Researcher: The target is an HTH hxlR-type domain-containing protein from Actinomycetes.

Target sequence: MASRGPLDPRCGIARSLDLLGERWALLVVREALLGHTRFSQFRARLGLSPDVLTARLDSLVAAGVLERSTYREDGARERVEYLLTDAGRNLAPVLAALAVWGDEHDPHPDGAARRFSVAASGEPVRVAFVTGDGHVVEPADVEMVPRAGD

Starting nanobody sequence: QVQLQESGGGLVQAGGSLRLSCAASEHTDDLAVMGWFRQAPGKEREFVAAIYLFDDSTYYADSVKGRFTISRDNAKRTQYLQMSSLKPEDTAVYYCAADEDGMYFTDPDDYDYWGQGTQVTVSS

Backbone model:
């Protein structure tokens, strides 16, 4: 659901929800991060009706998260793939944080469905707050503060 | 590459039933949707029904809902259109169609593979 009304126009969280807050939007991005690019692939993974999935893909393209790319095989009509943009790929840490939060606060009895790893080595990774010096800070020690007078 | 062949058309009285079949010549692993379209003389080809191969979900034109049922048998690479409570307005050439994507499943221009058609005539 896109947010409307008297929101601070500088709030990045609110602006992100205007683009991504519709049901299924981040789940489509999850499937794209797994390498799926075609409408039929998204349909099979998510079980959405064609109309709902079409609307979600269109809005993610309009938001700059996905882009359309066309190709044609011999004897076939032109086909469309949906590819992640750089902005779309940058949602990976957001999805990882959501997955960790969900696994902690609404756990499934069979455990977590996904893990995150370094692609080349398979080394497990986690999402963390890191200072400018490279030190990891636990969430309990982090606070959100207003931006002071620049 | 995929070839589709319809069968089962014919002449039937209003109120009657008919079952159309559509056999694929090759393995259907790459197909996402199969469907039926029909064309009456002097009219454009119109959507009748579709089935998505992953989950067997089905979609129907309003004019046939409750009367027609689309189904398939993956082992035989065949889909079926069971038509019941037929009306003279259902008289048309019926075409089987298939596509690898299925985004705009009611639009005949979005289907790559077509059969040659089978005539269904419903007499009053």
């Amino acid at each position: 659901m896109a947010s409307r009304g008297p929101l601070d126009p500088r709030c990045g969280i609110a602006r992100s929800l205007d683009l991504l807050g519709e049901r299924w939007a981040l789940l489509v991005v999850r499937e794209a991060l797994l390498g799926h690019t075609r409408f039929s692939q998204f349909r099979a993974r998510l079980g959405l009706s064609p109309d709902v999935l079409t609307a979600r893909l269109d809005s993610l393209v309009a938001a700059g998260v996905l882009e359309r790319s066309t190709y044609r095989e011999d004897g076939a009509r032109e086909r469309v793939e949906y590819l992640l943009t750089d902005a779309g790929r940058n949602l990976a840490p957001v999805l990882a944080a959501l997955a960790v939060w969900g696994d902690e606060h609404d756990p499934h009895p069979d455990g977590a469905a996904r893990r995150f790893s370094v692609a080349a080595s398979g080394e497990p990774v986690r999402v963390a707050f890191v200072t400018g010096d490279g030190h990891v800070v636990e969430p309990a020690d982090v606070e959100m503060v207003p931006r002071a007078g620049d | 590459q995929v070839q589709l062949q319809e069968s089962g058309g014919g002449l039937v009285q209003a109120g009657g039933s008919l079952r159309l079949s559509c056999a694929a010549s090759e393995h259907t692993d790459d197909l996402a949707v199969m469907g039926w379209f029909r064309q009456a003389p002097g009219k454009e080809r119109e959507f009748v029904a579709a089935i998505y191969l992953f989950d067997d979900s089905t979609y129907y034109a309003d004019s046939v809902k409750g009367r027609f049922t689309i189904s398939r048998d993956n082992a035989k690479r065949t889909q079926y259109l069971q038509m019941s409570s037929l009306k003279p307005e259902d008289t048309a050439v019926y075409y089987c169609a298939a596509d690898e994507d299925g985004m705009y499943f009611t639009d005949p221009d979005d289907y790559d593979y077509w059969g040659q058609g089978t005539q269904v005539t419903v007499s009053s």

Modeller: Every structure and outcome here is a prediction, and none is measured.

Researcher: Numbering sequentially along each chain, how does the binder mutation Tyr52Phe affect recognition of the target?

Modeller: Predicted recognition is essentially the same. This CDR2 ring loses its hydroxyl, but neither version has a reliable placement on the target, so there are no contacts to compare. The starting sequence remains the working design.

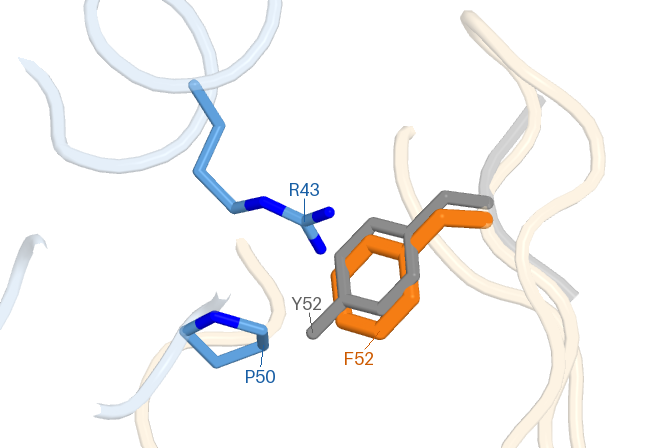
Tyr52Phe, with the old side chain in gray, the new one in orange, and target Arg43 and Pro50 in blue. The close-ups each come from a single predicted structure, whose polar contacts are dashed; some don't hold up in repeat predictions, and the text doesn't count them.

Researcher: Is Tyr52Phe together with Met103Gln and Tyr111Trp better, worse or a tie?

Modeller: Far better in the predictions, and this becomes the working design. A credible binding pose now appears. Phe52 rests against target Arg43 and Pro50. In CDR3, Gln103 lies against target Phe39 and hydrogen-bonds to Thr54 and Tyr82, which methionine is poorly equipped to do. Trp111 only grazes target Arg77. Phe52 alone makes no clear difference, but the credit within this combination cannot be divided.

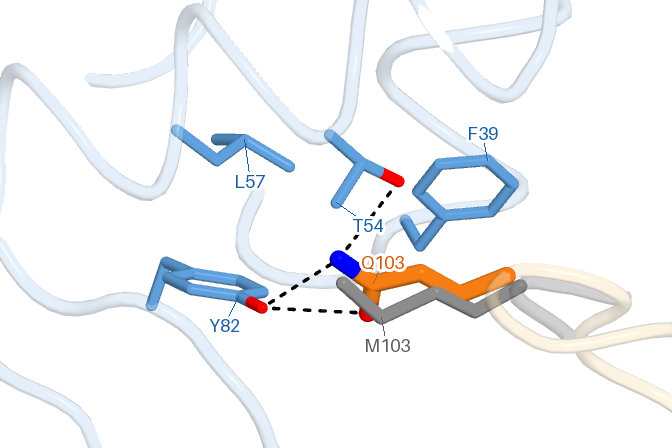
Met103Gln beside target Phe39, Thr54, Leu57 and Tyr82.

Researcher: Does Asp109Gly weaken the interaction?

Modeller: No, the modelled interaction is essentially unaffected. Aspartate and glycine both just brush target Arg77, suggesting that this CDR3 carboxylate contributes little. The working design keeps Asp109.

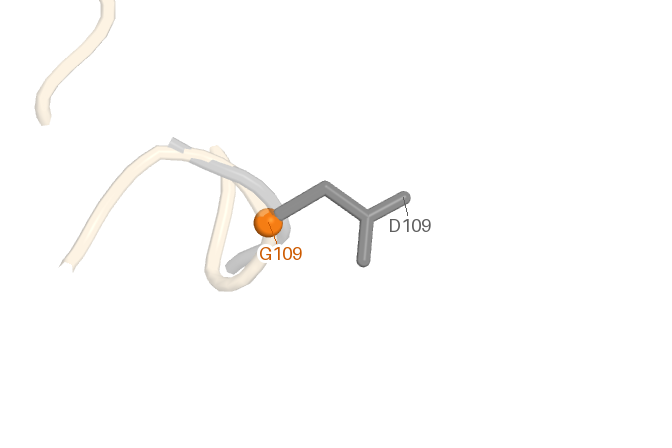
Asp109Gly, with no target residue near enough to be drawn.

Researcher: With Ser57Ala, Gln103Arg and Asp110Glu, is the binder tighter or looser than the working design?

Modeller: Looser, by prediction, so none is kept. Ala57 lacks the hydroxyl that hydrogen-bonds to target Arg43, and Glu110 loses the backbone hydrogen bond to target Arg77. Arg103 still meets target Phe39 and Tyr82 and adds a salt bridge to Asp58, but it loses Thr54 and sits near the positive Arg68. Any of these costs might outweigh the new bridge.

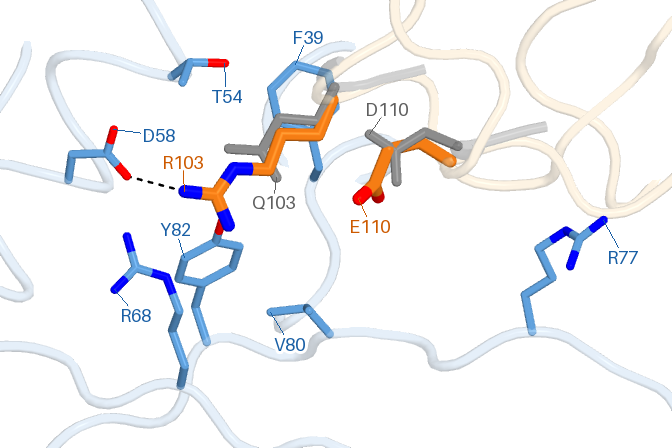
Gln103Arg and Asp110Glu among target Phe39, Thr54, Asp58, Arg68, Arg77 and Tyr82.

Researcher: Tell me what Phe105Leu does to affinity.

Modeller: It lowers predicted affinity, so Phe105 stays. This CDR3 ring sits against target Pro50, which leucine hardly reaches. Aromatic faces pair well with proline rings, a likely reason for the preference. Elsewhere, binder Asp101 gains hydrogen bonds to target Ser40, while binder Asp112 loses its packing against target Ala76 and its bond to the Arg77 backbone.

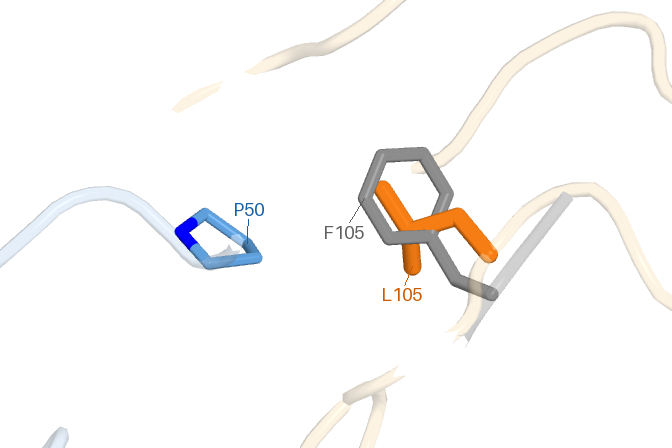
Phe105Leu next to target Pro50.

Researcher: How do Glu100Gln, Asp101Tyr and Asp110Tyr together affect recognition?

Modeller: Predicted recognition suffers greatly, and the mutations are dropped. In the working design, Glu100 makes a backbone hydrogen bond to target Ser40 and lies against Arg79, Asp101 leans on target Phe39, and Asp110 makes a backbone bond to target Arg77. The variant cannot be placed reliably. Removing three negative charges near arginines may hurt, as may adding two bulky rings.

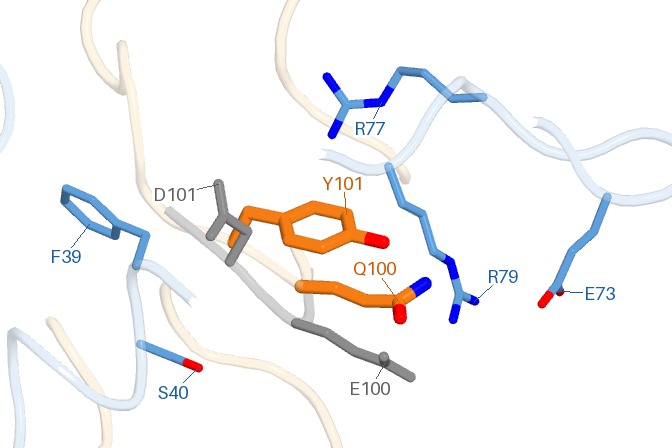
Asp101Tyr and Glu100Gln with target Phe39, Ser40, Glu73, Arg77 and Arg79.

Researcher: Would you call Phe105Val better, worse or a tie?

Modeller: Far worse, as computed, and Phe105 stays. Valine loses target Pro50 and finds no steady partner. Binder Tyr59 also loses its hydrogen bond to target Arg43, though binder Asp101 gains one to the target Ser40 backbone. The decline from phenylalanine through leucine to valine suggests that this position needs enough reach to cover the proline.

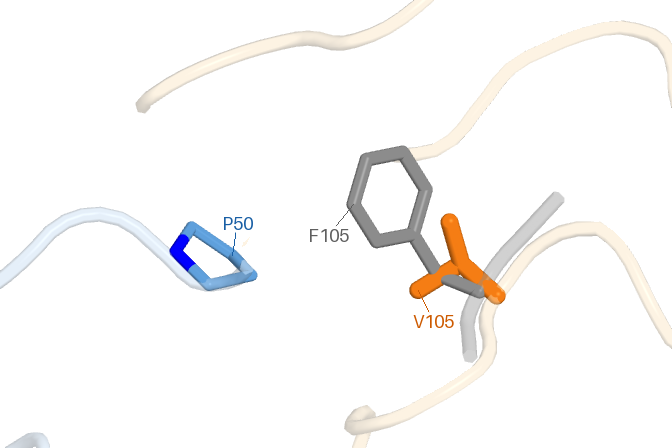
Phe105Val next to target Pro50.

Researcher: Does Asp112Lys weaken the interaction?

Modeller: No, it is predicted to be about as strong, and the working design keeps Asp112. This CDR3 aspartate forms salt bridges with target Arg77 and Arg79, bonds to the Arg77 backbone and touches Ala76. Lysine pairs with target Glu73 instead, while binder Asp101 gains a hydrogen bond to the target Ser40 backbone. The patch offers both charges, which may explain why it tolerates the reversal.

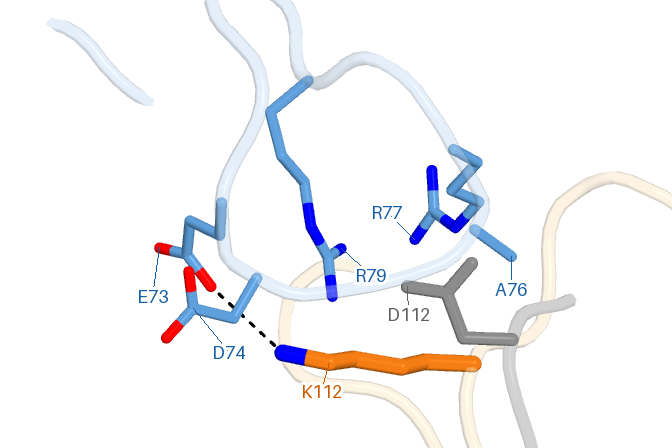
Asp112Lys near target Glu73, Asp74, Ala76, Arg77 and Arg79.

Researcher: Is the Asp55Tyr variant a tighter or a looser binder?

Modeller: Tighter in the model, and it becomes the working design. This CDR2 position gives up a salt bridge with target Arg43, but tyrosine spreads across Arg43, Ala44 and Gly47 and hydrogen-bonds to the Ala44 backbone. Binder Phe54 gains a backbone hydrogen bond to target Arg43 as binder Tyr59 loses its bond there. Small alanine and glycine plausibly leave room for a ring, whose broad contact may be worth more than the charge pair.

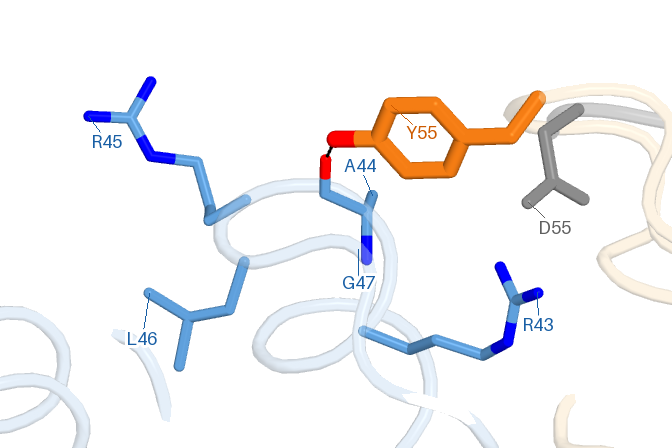
Asp55Tyr alongside target Arg43, Ala44, Arg45, Leu46 and Gly47.

Researcher: What does Gln103Glu do to affinity?

Modeller: It sharply lowers expected affinity, so Gln103 stays. Glutamate still touches target Phe39 and hydrogen-bonds to Tyr82, but the bond to Thr54 disappears. New bonds from binder Asp101 to the backbones of target Phe39 and Ser40 do not compensate. Since the two side chains are almost the same shape, the likely cause is the missing amide donor or the cost of tucking a charge against aromatic rings.

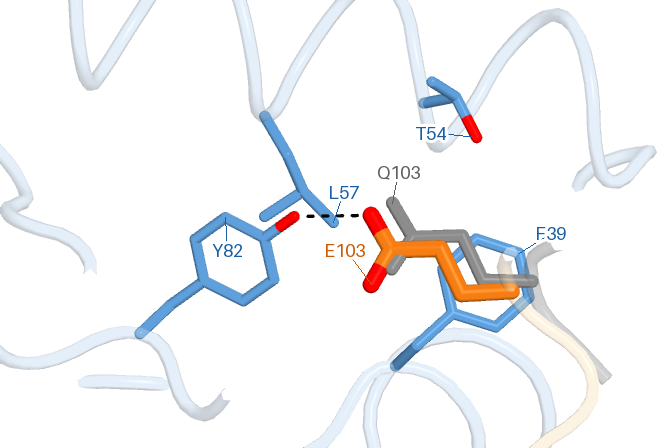
Gln103Glu beside target Phe39, Thr54, Leu57 and Tyr82.

Researcher: What happens to recognition with Phe52Tyr, Tyr55Asp and Glu100Phe?

Modeller: It is predicted to suffer, and the working design stands. Tyr52 meets target Arg43 and Pro50 as phenylalanine does. Asp55 recovers its salt bridge with target Arg43 but abandons Ala44 and Gly47, and binder Tyr59 again replaces binder Phe54 in bonding to that arginine. Phe100 keeps the backbone bond to target Ser40 but loses the salt bridge glutamate now makes with Arg79. Undoing the gain at position 55 probably explains part of the decline.

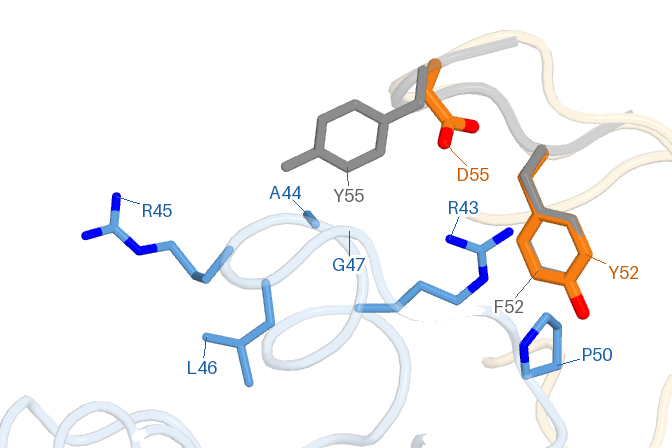
Tyr55Asp and Phe52Tyr with target Arg43, Ala44, Gly47 and Pro50.

Researcher: Better, worse or tie for Phe52Val, Gly102Pro and Tyr104Met?

Modeller: Far worse by prediction, so all are discarded. Beforehand, Phe52 covers target Arg43 and Pro50, Gly102 skims target Phe39 and Pro50, and Tyr104 grazes target Thr54. Afterwards there is no trustworthy pose. Valine may be too short, or proline may distort CDR3, but this trial cannot separate the causes.

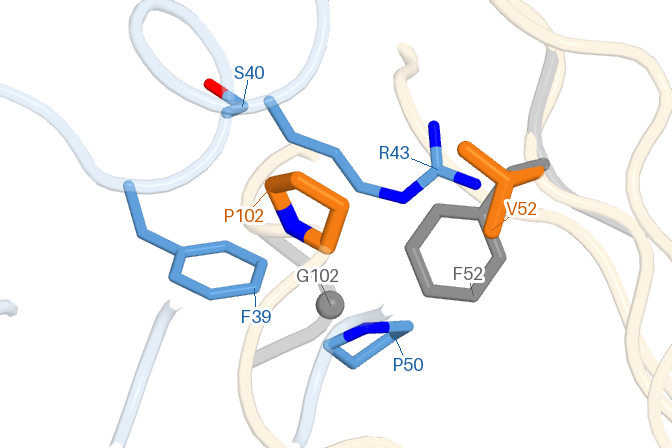
Phe52Val and Gly102Pro, overlaid on the earlier design's pose, with target Phe39, Ser40, Arg43 and Pro50.

Researcher: Do Phe54Ile, Tyr59Glu and Asp99Ser weaken the interaction?

Modeller: Yes, the computed interaction weakens, and none is carried forward. Ile54 still touches target Ala44 but lacks the backbone bond to Arg43. Glu59 scarcely reaches target Pro50, where tyrosine rests. Ser99 loses aspartate's salt bridges to target Arg77 and Arg79, and binder Asp101 slips off target Phe39. Both packing and charge pairing erode, so no single mutation can be blamed.

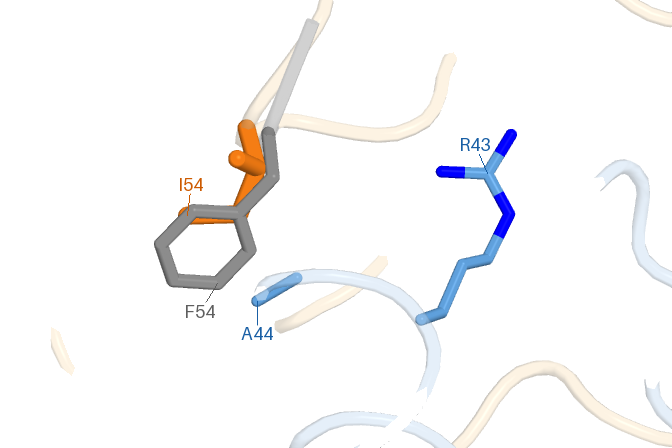
Phe54Ile near target Arg43 and Ala44.

Researcher: Does Phe54Ser give a tighter or a looser binder?

Modeller: Tighter, as modelled, and Ser54 joins the working design. Like phenylalanine, it makes a backbone hydrogen bond to target Arg43 and touches Ala44. Elsewhere, binder Asp101 loses its packing against target Phe39. These contacts do not explain the gain, though they suggest that the ring is dispensable.

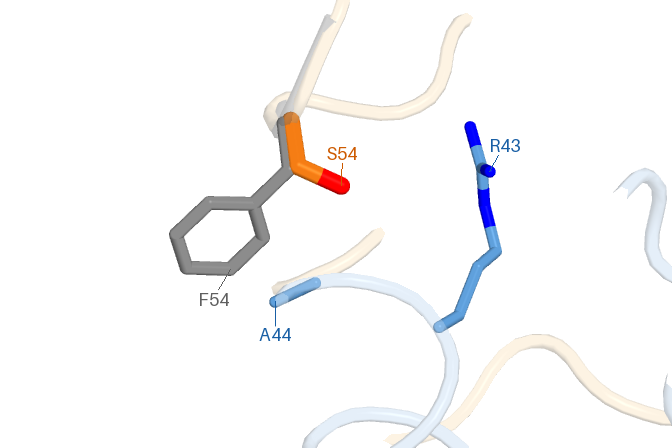
Phe54Ser near target Arg43 and Ala44.

Researcher: Tell me how Asp101Pro affects affinity.

Modeller: Predicted affinity falls steeply, so Asp101 stays. The aspartate only brushes target Phe39, Ser40, Arg77 and Arg79, yet with proline the binder has no convincing placement. Proline restricts the backbone and removes its amide hydrogen, so it may disturb the CDR3 shape that positions neighbouring residues.

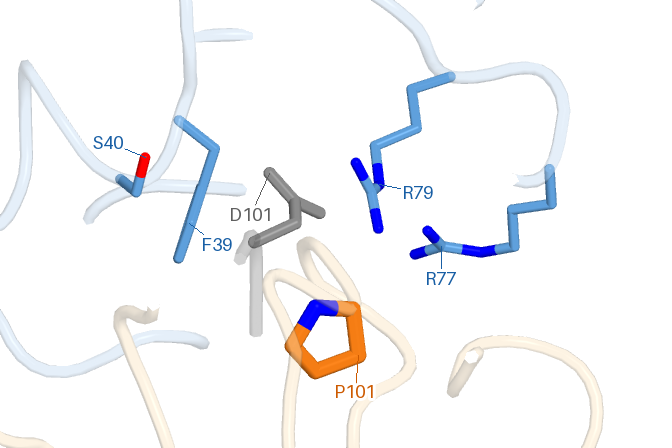
Asp101Pro, overlaid on the earlier design's pose, with target Phe39, Ser40, Arg77 and Arg79.

Researcher: How does recognition respond to Tyr59Asp, Asp101Ala and Gly102Asn?

Modeller: It suffers badly in the predictions, and the working design is unchanged. Tyr59 originally rests on target Pro50, while Asp101 and Gly102 make glancing contacts around target Phe39. No dependable pose remains. Losing the ring could matter, as could losing glycine's backbone freedom, but neither is isolated here.

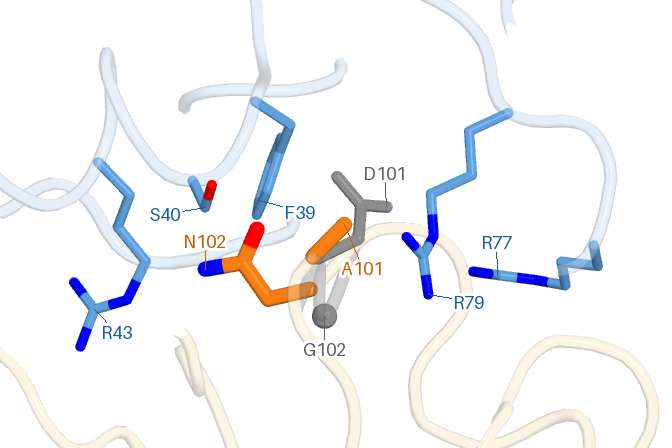
Gly102Asn and Asp101Ala, overlaid on the earlier design's pose, with target Phe39, Ser40, Arg43, Arg77 and Arg79.

Researcher: Is the combination of Ala32Arg, Tyr55Thr and Asp112His better, worse or a tie?

Modeller: Far worse, as computed, and it is not kept. In the working design, Ala32 of CDR1 grazes target Ser40, Tyr55 covers target Ala44 and Gly47, and Asp112 pairs with target Arg77 and Arg79. The variant's placement is too uncertain to give contacts. Position 112 tolerates lysine, so the lost ring or the bulky new arginine may be likelier causes, though histidine is not ruled out.

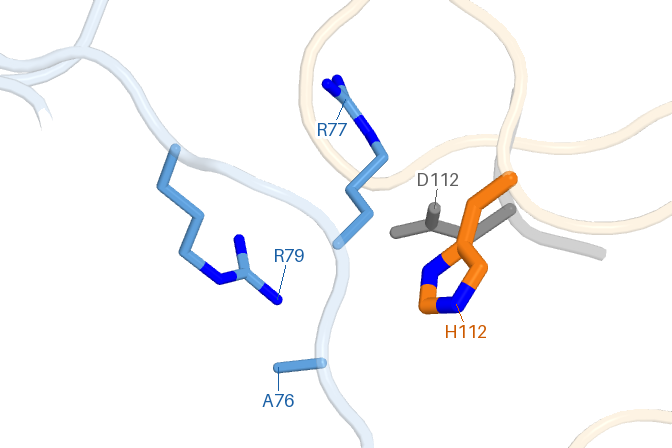
Asp112His beside target Ala76, Arg77 and Arg79.

Researcher: Which design comes out best overall?

Modeller: The one carrying Tyr52Phe, Phe54Ser, Asp55Tyr, Met103Gln and Tyr111Trp. It is predicted to be far better than the start, with moderate confidence in its interface.

Final sequence: QVQLQESGGGLVQAGGSLRLSCAASEHTDDLAVMGWFRQAPGKEREFVAAIFLSYDSTYYADSVKGRFTISRDNAKRTQYLQMSSLKPEDTAVYYCAADEDGQYFTDPDDWDYWGQGTQVTVSS

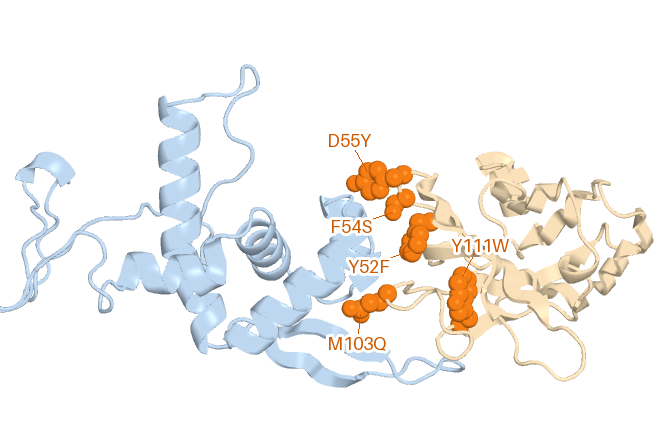
The final complex, with the target in pale blue, the binder in pale orange and side chains that differ from the start as orange spheres.

Researcher: What does this target want from a binder?

Modeller: The predictions favor aromatic rings around target Pro50, supplied by binder Phe52, Tyr59 and Phe105, with the clearest evidence at 105. In CDR2 they favor tyrosine at 55 over target Ala44 and Gly47, and serine rather than phenylalanine at 54, while Ser57 hydrogen-bonds to target Arg43. In CDR3 they favor a neutral amide at 103 that reaches both target Thr54 and Tyr82. Acidic binder residues at 99, 100, 110 and 112 face target Arg77 and Arg79, although 112 also accepts lysine.

The changes to avoid are smaller aliphatic side chains at 105, a charge at 103 and proline at 101. Less certainly, since those mutations come in groups, the predictions also discourage replacing Gly102 or stripping several acids from CDR3 at once.